The surface this binder covers on translation initiation factor IF-1 combines an acidic stretch near the N-terminus, hydrophobic side chains on neighbouring strands, and a loop bearing a proline and a tyrosine. The binder is a nanobody of 123 residues, with binding loops CDR1, CDR2 and CDR3.

The target sequence is: MSKSEVIEVEAQVVQALPNTMFRCEFELGGKKHMVLTHIAGRLRKNFIRILPGDNVRLELSPYDLTRGRITRRL

The starting nanobody is: EVQLVESGGGVVQPGGSLRLSCAASGFTIGDNPMYWYRQAAGIERELIAAIIRDGSTKYVDSVKGRFTISRDNSENTMYLQMNSLRAEDTGLYYCARLDIRRYRRRNKLNLIWGQGTLVTVSS

Predicted complex (target, then binder):
């Protein structure tokens, strides 16, 4: 899969969900936009805990801006 | 300036077909992720199809096999071929361009929208 199409954004975690998934929000055109995310395996292996209110870096799919992957807690 | 103009909407019977166009100006259509959205009355706009720089496409389940997104870079135009139309496909159809600005090592995202073209599927 080509990495050149990955879009990085900063977002805030709104809600923790089962199976290490999280609902996050970021600004899209100045409006809050919700995105469903999963946590990167590296963060899970290093016992990084993600909580509501945290700022995170996401990788978004250019195919579907409502889905992404948390790659870093900021 | 960046503009998107949709056309091709109209009234069609169930089972019919329409081809929508999205003419772009102010940028090269093949250099950006591009999308089709639709909005039925009383509902938020929903993504239905995407085409990215390398030409790869993705569709929501409700339109897979019936709709085809494409582009013609020489005419700077994106298309949505809609076949086997159903009453639930009625709505205002928008094309959209993802705008990404980098400022101080951050990405700021926005969607640039066209004005919409109305599709009515009715007998």
């Amino acid at each position: 899969m080509s990495k050149s199409e990955v879009i990085e954004v900063e977002a805030q975690v709104v809600q923790a969900l089962p199976n290490t998934m999280f609902r996050c929000e970021f600004e899209l055109g100045g409006k809050k936009h919700m995105v469903l995310t999963h946590i990167a395996g590296r963060l899970r292996k290093n016992f990084i805990r993600i909580l509501p209110g945290d700022n995170v870096r996401l990788e978004l799919s250019p195919y579907d801006l409502t889905r992404g992957r948390i790659t870093r807690r900021l | 300036e960046v503009q998107l103009v949709e056309s091709g909407g109209g009234v069609v019977q169930p089972g019919g077909s329409l081809r929508l166009s999205c003419a772009a100006s102010g940028f090269t259509i093949g250099d950006n992720p591009m999308y089709w959205y639709r909005q039925a009355a009383g509902i938020e706009r929903e993504l239905i199809a995407a085409i990215i720089r390398d030409g790869s496409t993705k569709y929501v389940d409700s339109v897979k096999g019936r709709f085809t997104i494409s582009r013609d870079n020489s005419e700077n135009t994106m298309y949505l071929q809609m076949n086997s139309l159903r009453a639930e496909d009625t709505g205002l159809y928008y094309c959209a361009r993802l705008d990404i600005r980098r400022y101080r090592r951050r990405n700021k995202l926005n969607l640039i929208w066209g004005q919409g073209t109305l599709v009515t599927v009715s007998s």

Each round mutates the incumbent, the best nanobody so far. Structures and outcomes alike are computed rather than measured, so every verdict on binding is a prediction from a modelled interface.

Would you call P33F with K58R a gain, a loss or neutral for predicted binding? A gain. In CDR1, P33 only grazes target P62, whereas F33 rests against target E5, I7 and P62. Binder position 58 stays against target Y63, though binder S56 loses its hydrogen bond to that tyrosine. The larger ring plausibly fills space that proline leaves empty, but this round cannot separate the mutations. Both enter the incumbent.

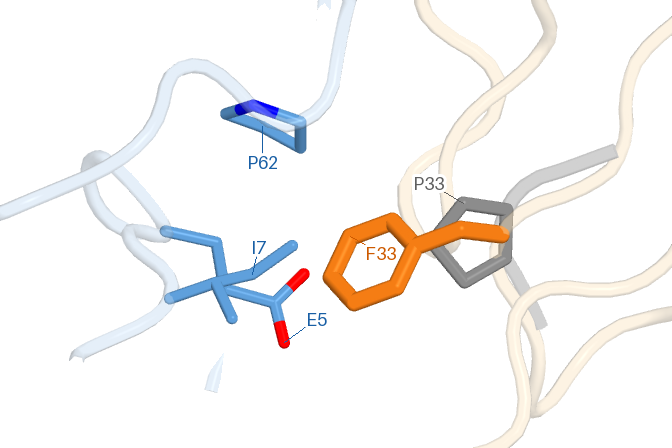
P33F is shown with the old side chain in gray, the new in orange, and target E5, I7 and P62 in blue. Each close-up shows one of several predicted models, with close polar atoms joined by dashes; some don't hold up in repeat predictions, and the text doesn't count them.

Is L98I with R106K a predicted improvement or a regression? A large regression, and the incumbent stays. In CDR3, I98 still meets target L65, but K106 trades arginine's salt bridge with target E10 for a backbone hydrogen bond. Other contacts shift too: binder N107 leaves target E8 for E27, and binder N110 and L111 lose target G29 and L65, respectively. Either mutation could be rearranging the loop.

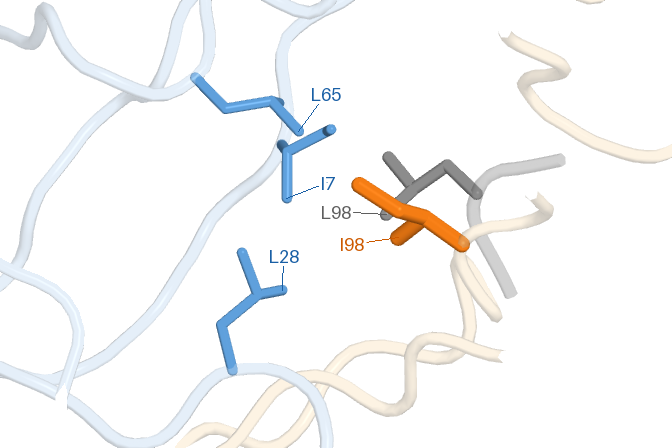
L98I is shown with target I7, L28 and L65.

Does D54S with R106K favour or disfavour modelled binding? It favours it, and both mutations are carried forward. In CDR2, D54 hardly reaches target S2, while S54 hydrogen-bonds to target E5 through backbone and side chain. Binder I52 also gains contact with that glutamate, and binder R53 exchanges its salt bridge to it for a hydrogen bond to the backbone of target S4. Removing a negative charge probably suits this acidic patch. K106 keeps the bridge to target E10 this time, casting suspicion on L98I in the previous round.

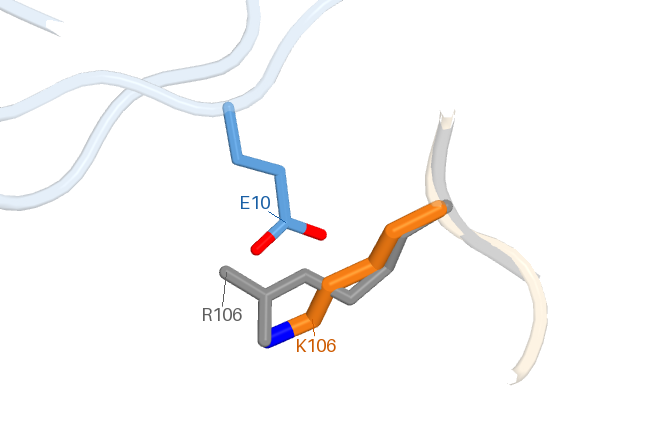
R106K is shown beside target E10.

Does R53L with L109F raise predicted binding? It doesn't; it lowers it sharply, and neither is kept. In the incumbent, R53 bonds to target S4, and L109 nestles against target I7, V9 and F26. The variant cannot be placed reliably, so there are no new contacts to explain the result. A lost hydrogen bond and an oversized ring are both possible causes.

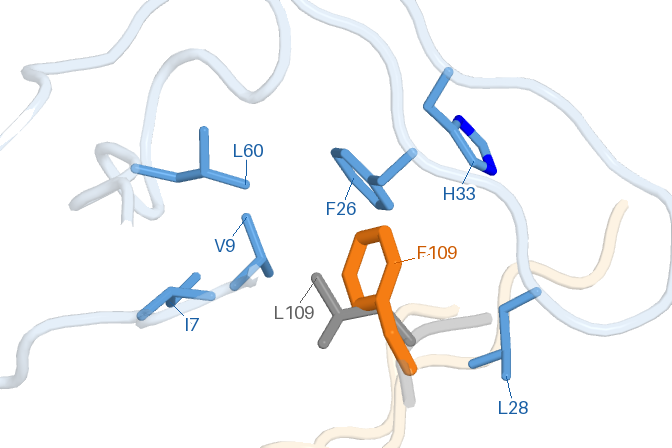
L109F is shown among target I7, V9, F26, L28, H33 and L60.

With Y103E and R104G, is the binder expected to become less sticky? No, about equally sticky, so the incumbent stands. Neither CDR3 position holds a lasting contact with the target before or after, which may be why such a marked change in charge makes so little difference.

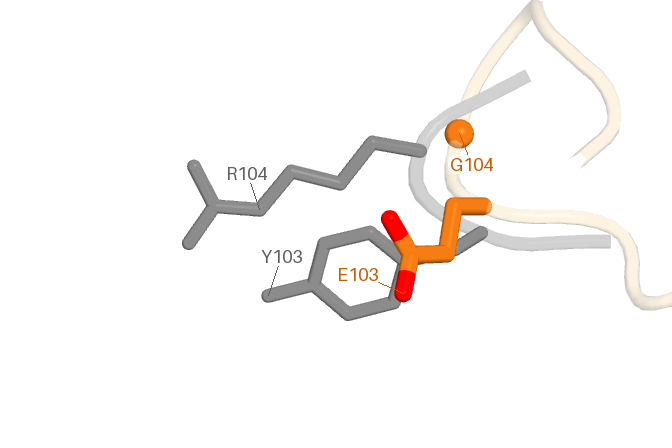
Y103E and R104G are shown, with no target residue near enough to draw.

Is K106N with N107K a gain, a loss or neutral in the model? A large loss, and the pair is dropped. Binder K106 forms a salt bridge with target E10, and binder N107 hydrogen-bonds to the backbone of target E8; their replacements only skim those partners. The loop has the same net charge, suggesting that the placement of the charge and of the amide is what counts.

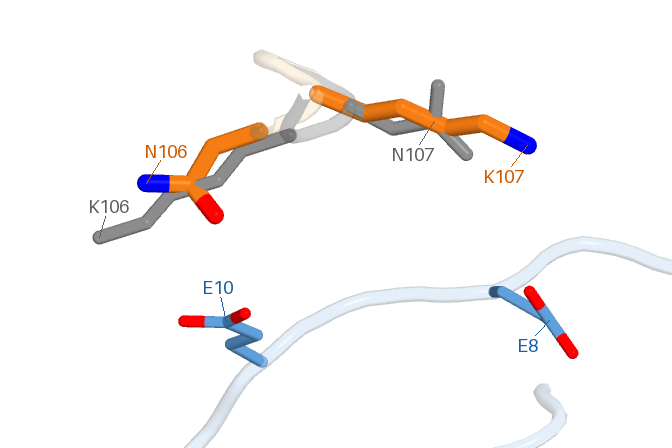
K106N and N107K are shown with target E8 and E10.

For computed binding, does S54D with R58H improve on the incumbent or fall behind it? It falls behind and is set aside. D54 lies against target M1 instead of bonding to target E5, and binder R53 loses its bond to target S4. H58 retains contact with target Y63. This fits the inference that aspartate at binder position 54 is repelled by the nearby glutamate, although histidine may share the blame.

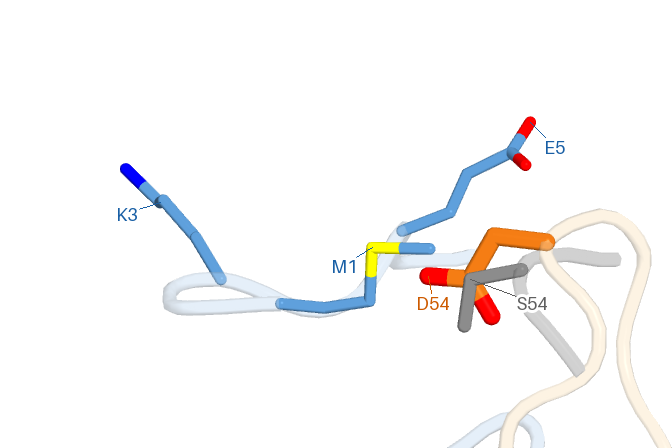
S54D is shown with target M1, K3 and E5.

Does S56N with R58K favour predicted binding or disfavour it? Neither, it seems, and the incumbent is unchanged. Both binder positions lean on target Y63 before and after. Since lysine returns without evident cost, P33F looks the likelier source of the first round's gain.

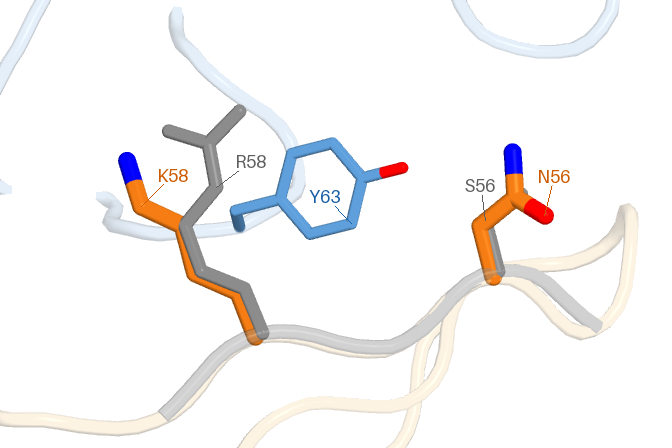
S56N and R58K are shown with target Y63.

Can you say whether F33P with Y103R raises modelled binding? It doesn't; it lowers it, so the incumbent holds. Proline gives up the ring's contacts with target E5 and I7 and scarcely reaches target P62. Binder position 103 has no stable partner either way, so the missing phenylalanine is the probable cause.

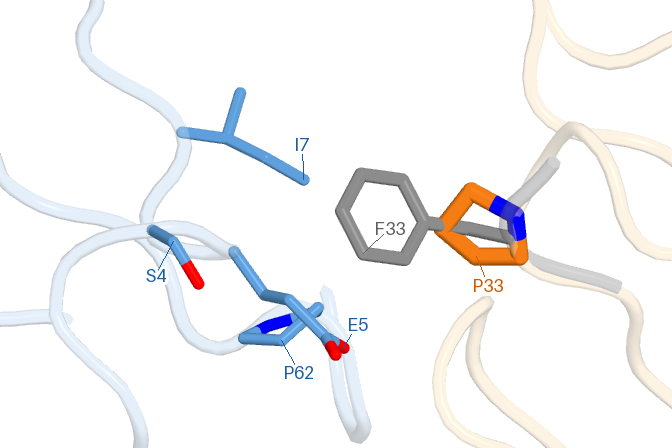
F33P is shown with target S4, E5, I7 and P62.

Do R53A and N107H make the binder less sticky in the model? Yes, much less, and both are discarded. H107 preserves the hydrogen bond to the backbone of target E8, but A53 loses the one to target S4. Binder F33 also loses contact with target E5, and binder S54 loses its backbone bond to it. Arginine may therefore help hold its neighbours in place.

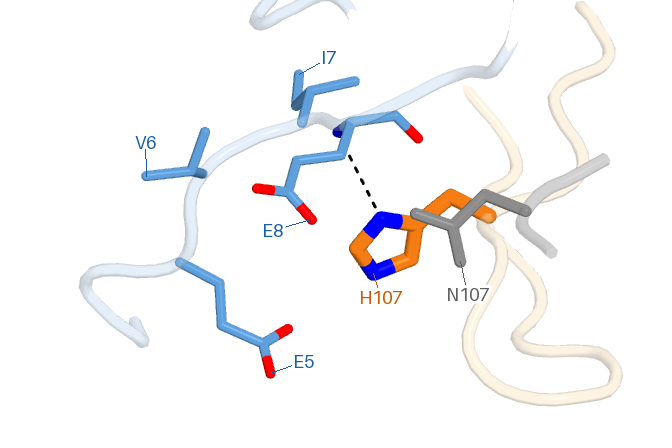
N107H is shown with target E5, V6, I7 and E8.

How would you label F33N with Y35E: predicted gain, loss or neutral? A large loss, leaving the incumbent in place. The mutations remove two aromatic residues from CDR1: F33, which covers target E5, I7 and P62, and Y35, which hydrogen-bonds to that proline's backbone. No trustworthy arrangement emerges for the variant. Lost packing and an added negative charge near an acidic surface are reasonable guesses at the cause.

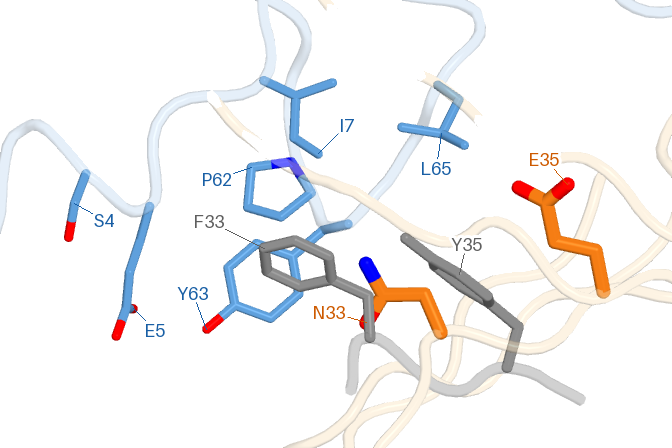
F33N and Y35E are shown with target S4, E5, I7, P62, Y63 and L65.

Is S54K with S56I an improvement or a regression in expected binding? A regression, so neither is adopted. K54 touches target E5 but lacks serine's hydrogen bonds, while binder position 56 remains against target Y63. An opposite charge apparently does not guarantee a better partner than a small, well-placed hydroxyl, though isoleucine may also contribute.

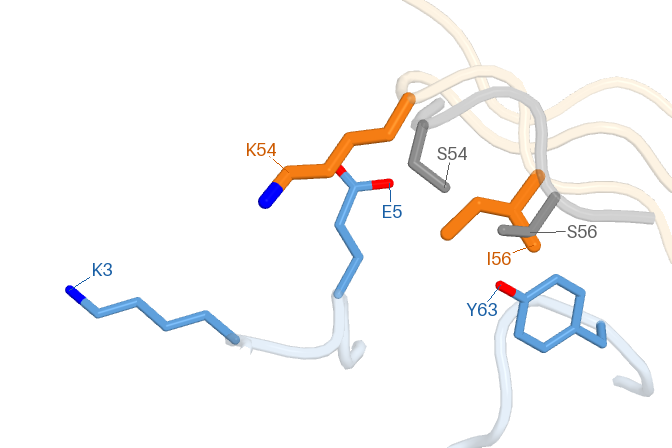
S54K and S56I are shown with target K3, E5 and Y63.

Is binding predicted to be favoured or disfavoured by R53N with N110L? Strongly disfavoured, and the incumbent remains. L110 sits against target G29 just as asparagine does. N53, however, loses hold of target S4, and again target E5 loses its contact with binder F33 and its bond to the backbone of binder S54. The resemblance to the R53A variant points toward position 53.

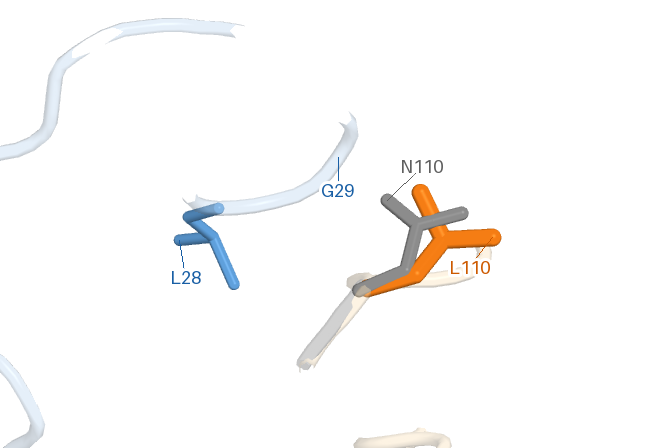
N110L is shown with target L28 and G29.

Does R53Q with T57I raise computed binding? It doesn't; it lowers it greatly, and the pair is rejected. Binder position 57 only brushes target Y63 in either form. Q53 fails to keep the bond to target S4, and binder S54 loses its backbone bond to target E5, although binder Y35 gains packing against target P62. Even a fairly long polar side chain seems unable to replace arginine's reach and charge.

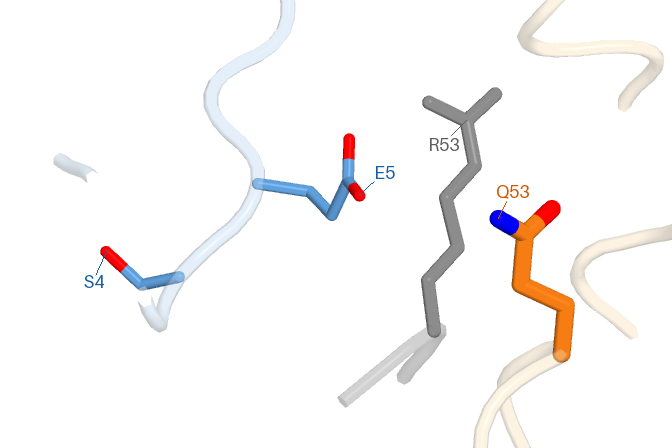
R53Q is shown with target S4 and E5.

With S56M and L98I, does the modelled binder become less sticky? Yes, far less, so neither is retained. M56 still meets target Y63. Binder L98 touches target I7 and L65 in this incumbent, but I98 reaches only L65, and binder S54 loses a hydrogen bond to target E5. Both variants containing L98I fare badly, suggesting that branching close to the backbone fits poorly here, though neither tests it alone.

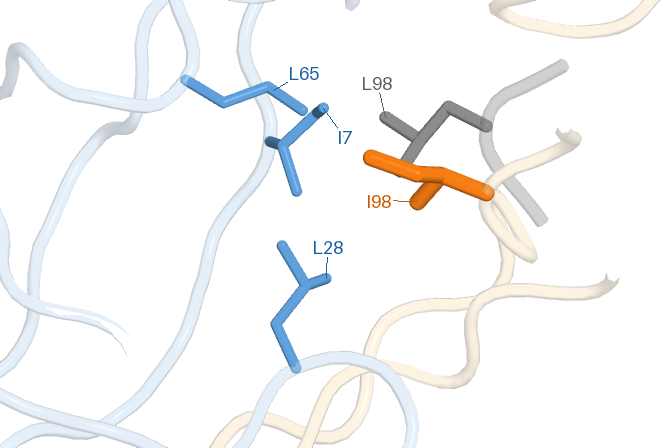
L98I is shown beside target I7, L28 and L65.

Is Y35L with I52F a gain, a loss or neutral for predicted binding? A large loss, and the incumbent is kept. Binder Y35 bonds to the backbone of target P62, and binder I52 fits against target E5, P62 and Y63. Leucine lacks the hydroxyl and phenylalanine may crowd the site, but the variant's placement is too uncertain to confirm either idea.

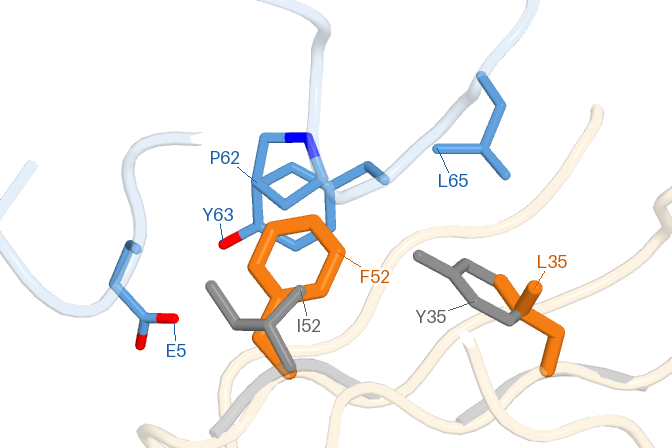
I52F and Y35L are laid onto the earlier design's pose, with target E5, P62, Y63 and L65.

The best design overall carries P33F, D54S, K58R and R106K. It is predicted to bind far better than the start, with a confidently modelled interface.

Its sequence is: EVQLVESGGGVVQPGGSLRLSCAASGFTIGDNFMYWYRQAAGIERELIAAIIRSGSTRYVDSVKGRFTISRDNSENTMYLQMNSLRAEDTGLYYCARLDIRRYRRKNKLNLIWGQGTLVTVSS

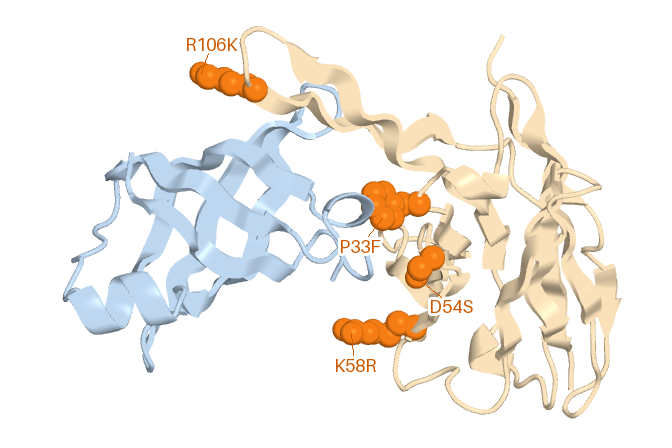
The whole final complex is shown with the target in pale blue, the binder in pale orange, and side chains that differ from the start as orange spheres.

Along the target's acidic stretch, the predictions favour precisely placed polar groups on the binder: arginine at 53 for the backbone of target S4, serine at 54 for target E5, lysine or arginine at 106 for target E10, and a hydrogen-bonding residue such as asparagine at 107 for the backbone of target E8. Around target P62, they favour aromatic residues at binder positions 33 and 35 and isoleucine at 52. Aliphatic binder residues L98, I100, L109 and L111 cover the hydrophobic patch formed by target I7, V9, F26, L28 and L65.

Binder positions 103 and 104 appear tolerant, as do 56 and 58 for conservative changes. Because the mutations come in pairs, the warnings are inferences, but the predictions argue against replacing binder R53, putting a charge at 54, swapping 106 and 107, removing the CDR1 rings, using isoleucine at 98, or introducing phenylalanine at 52 or 109.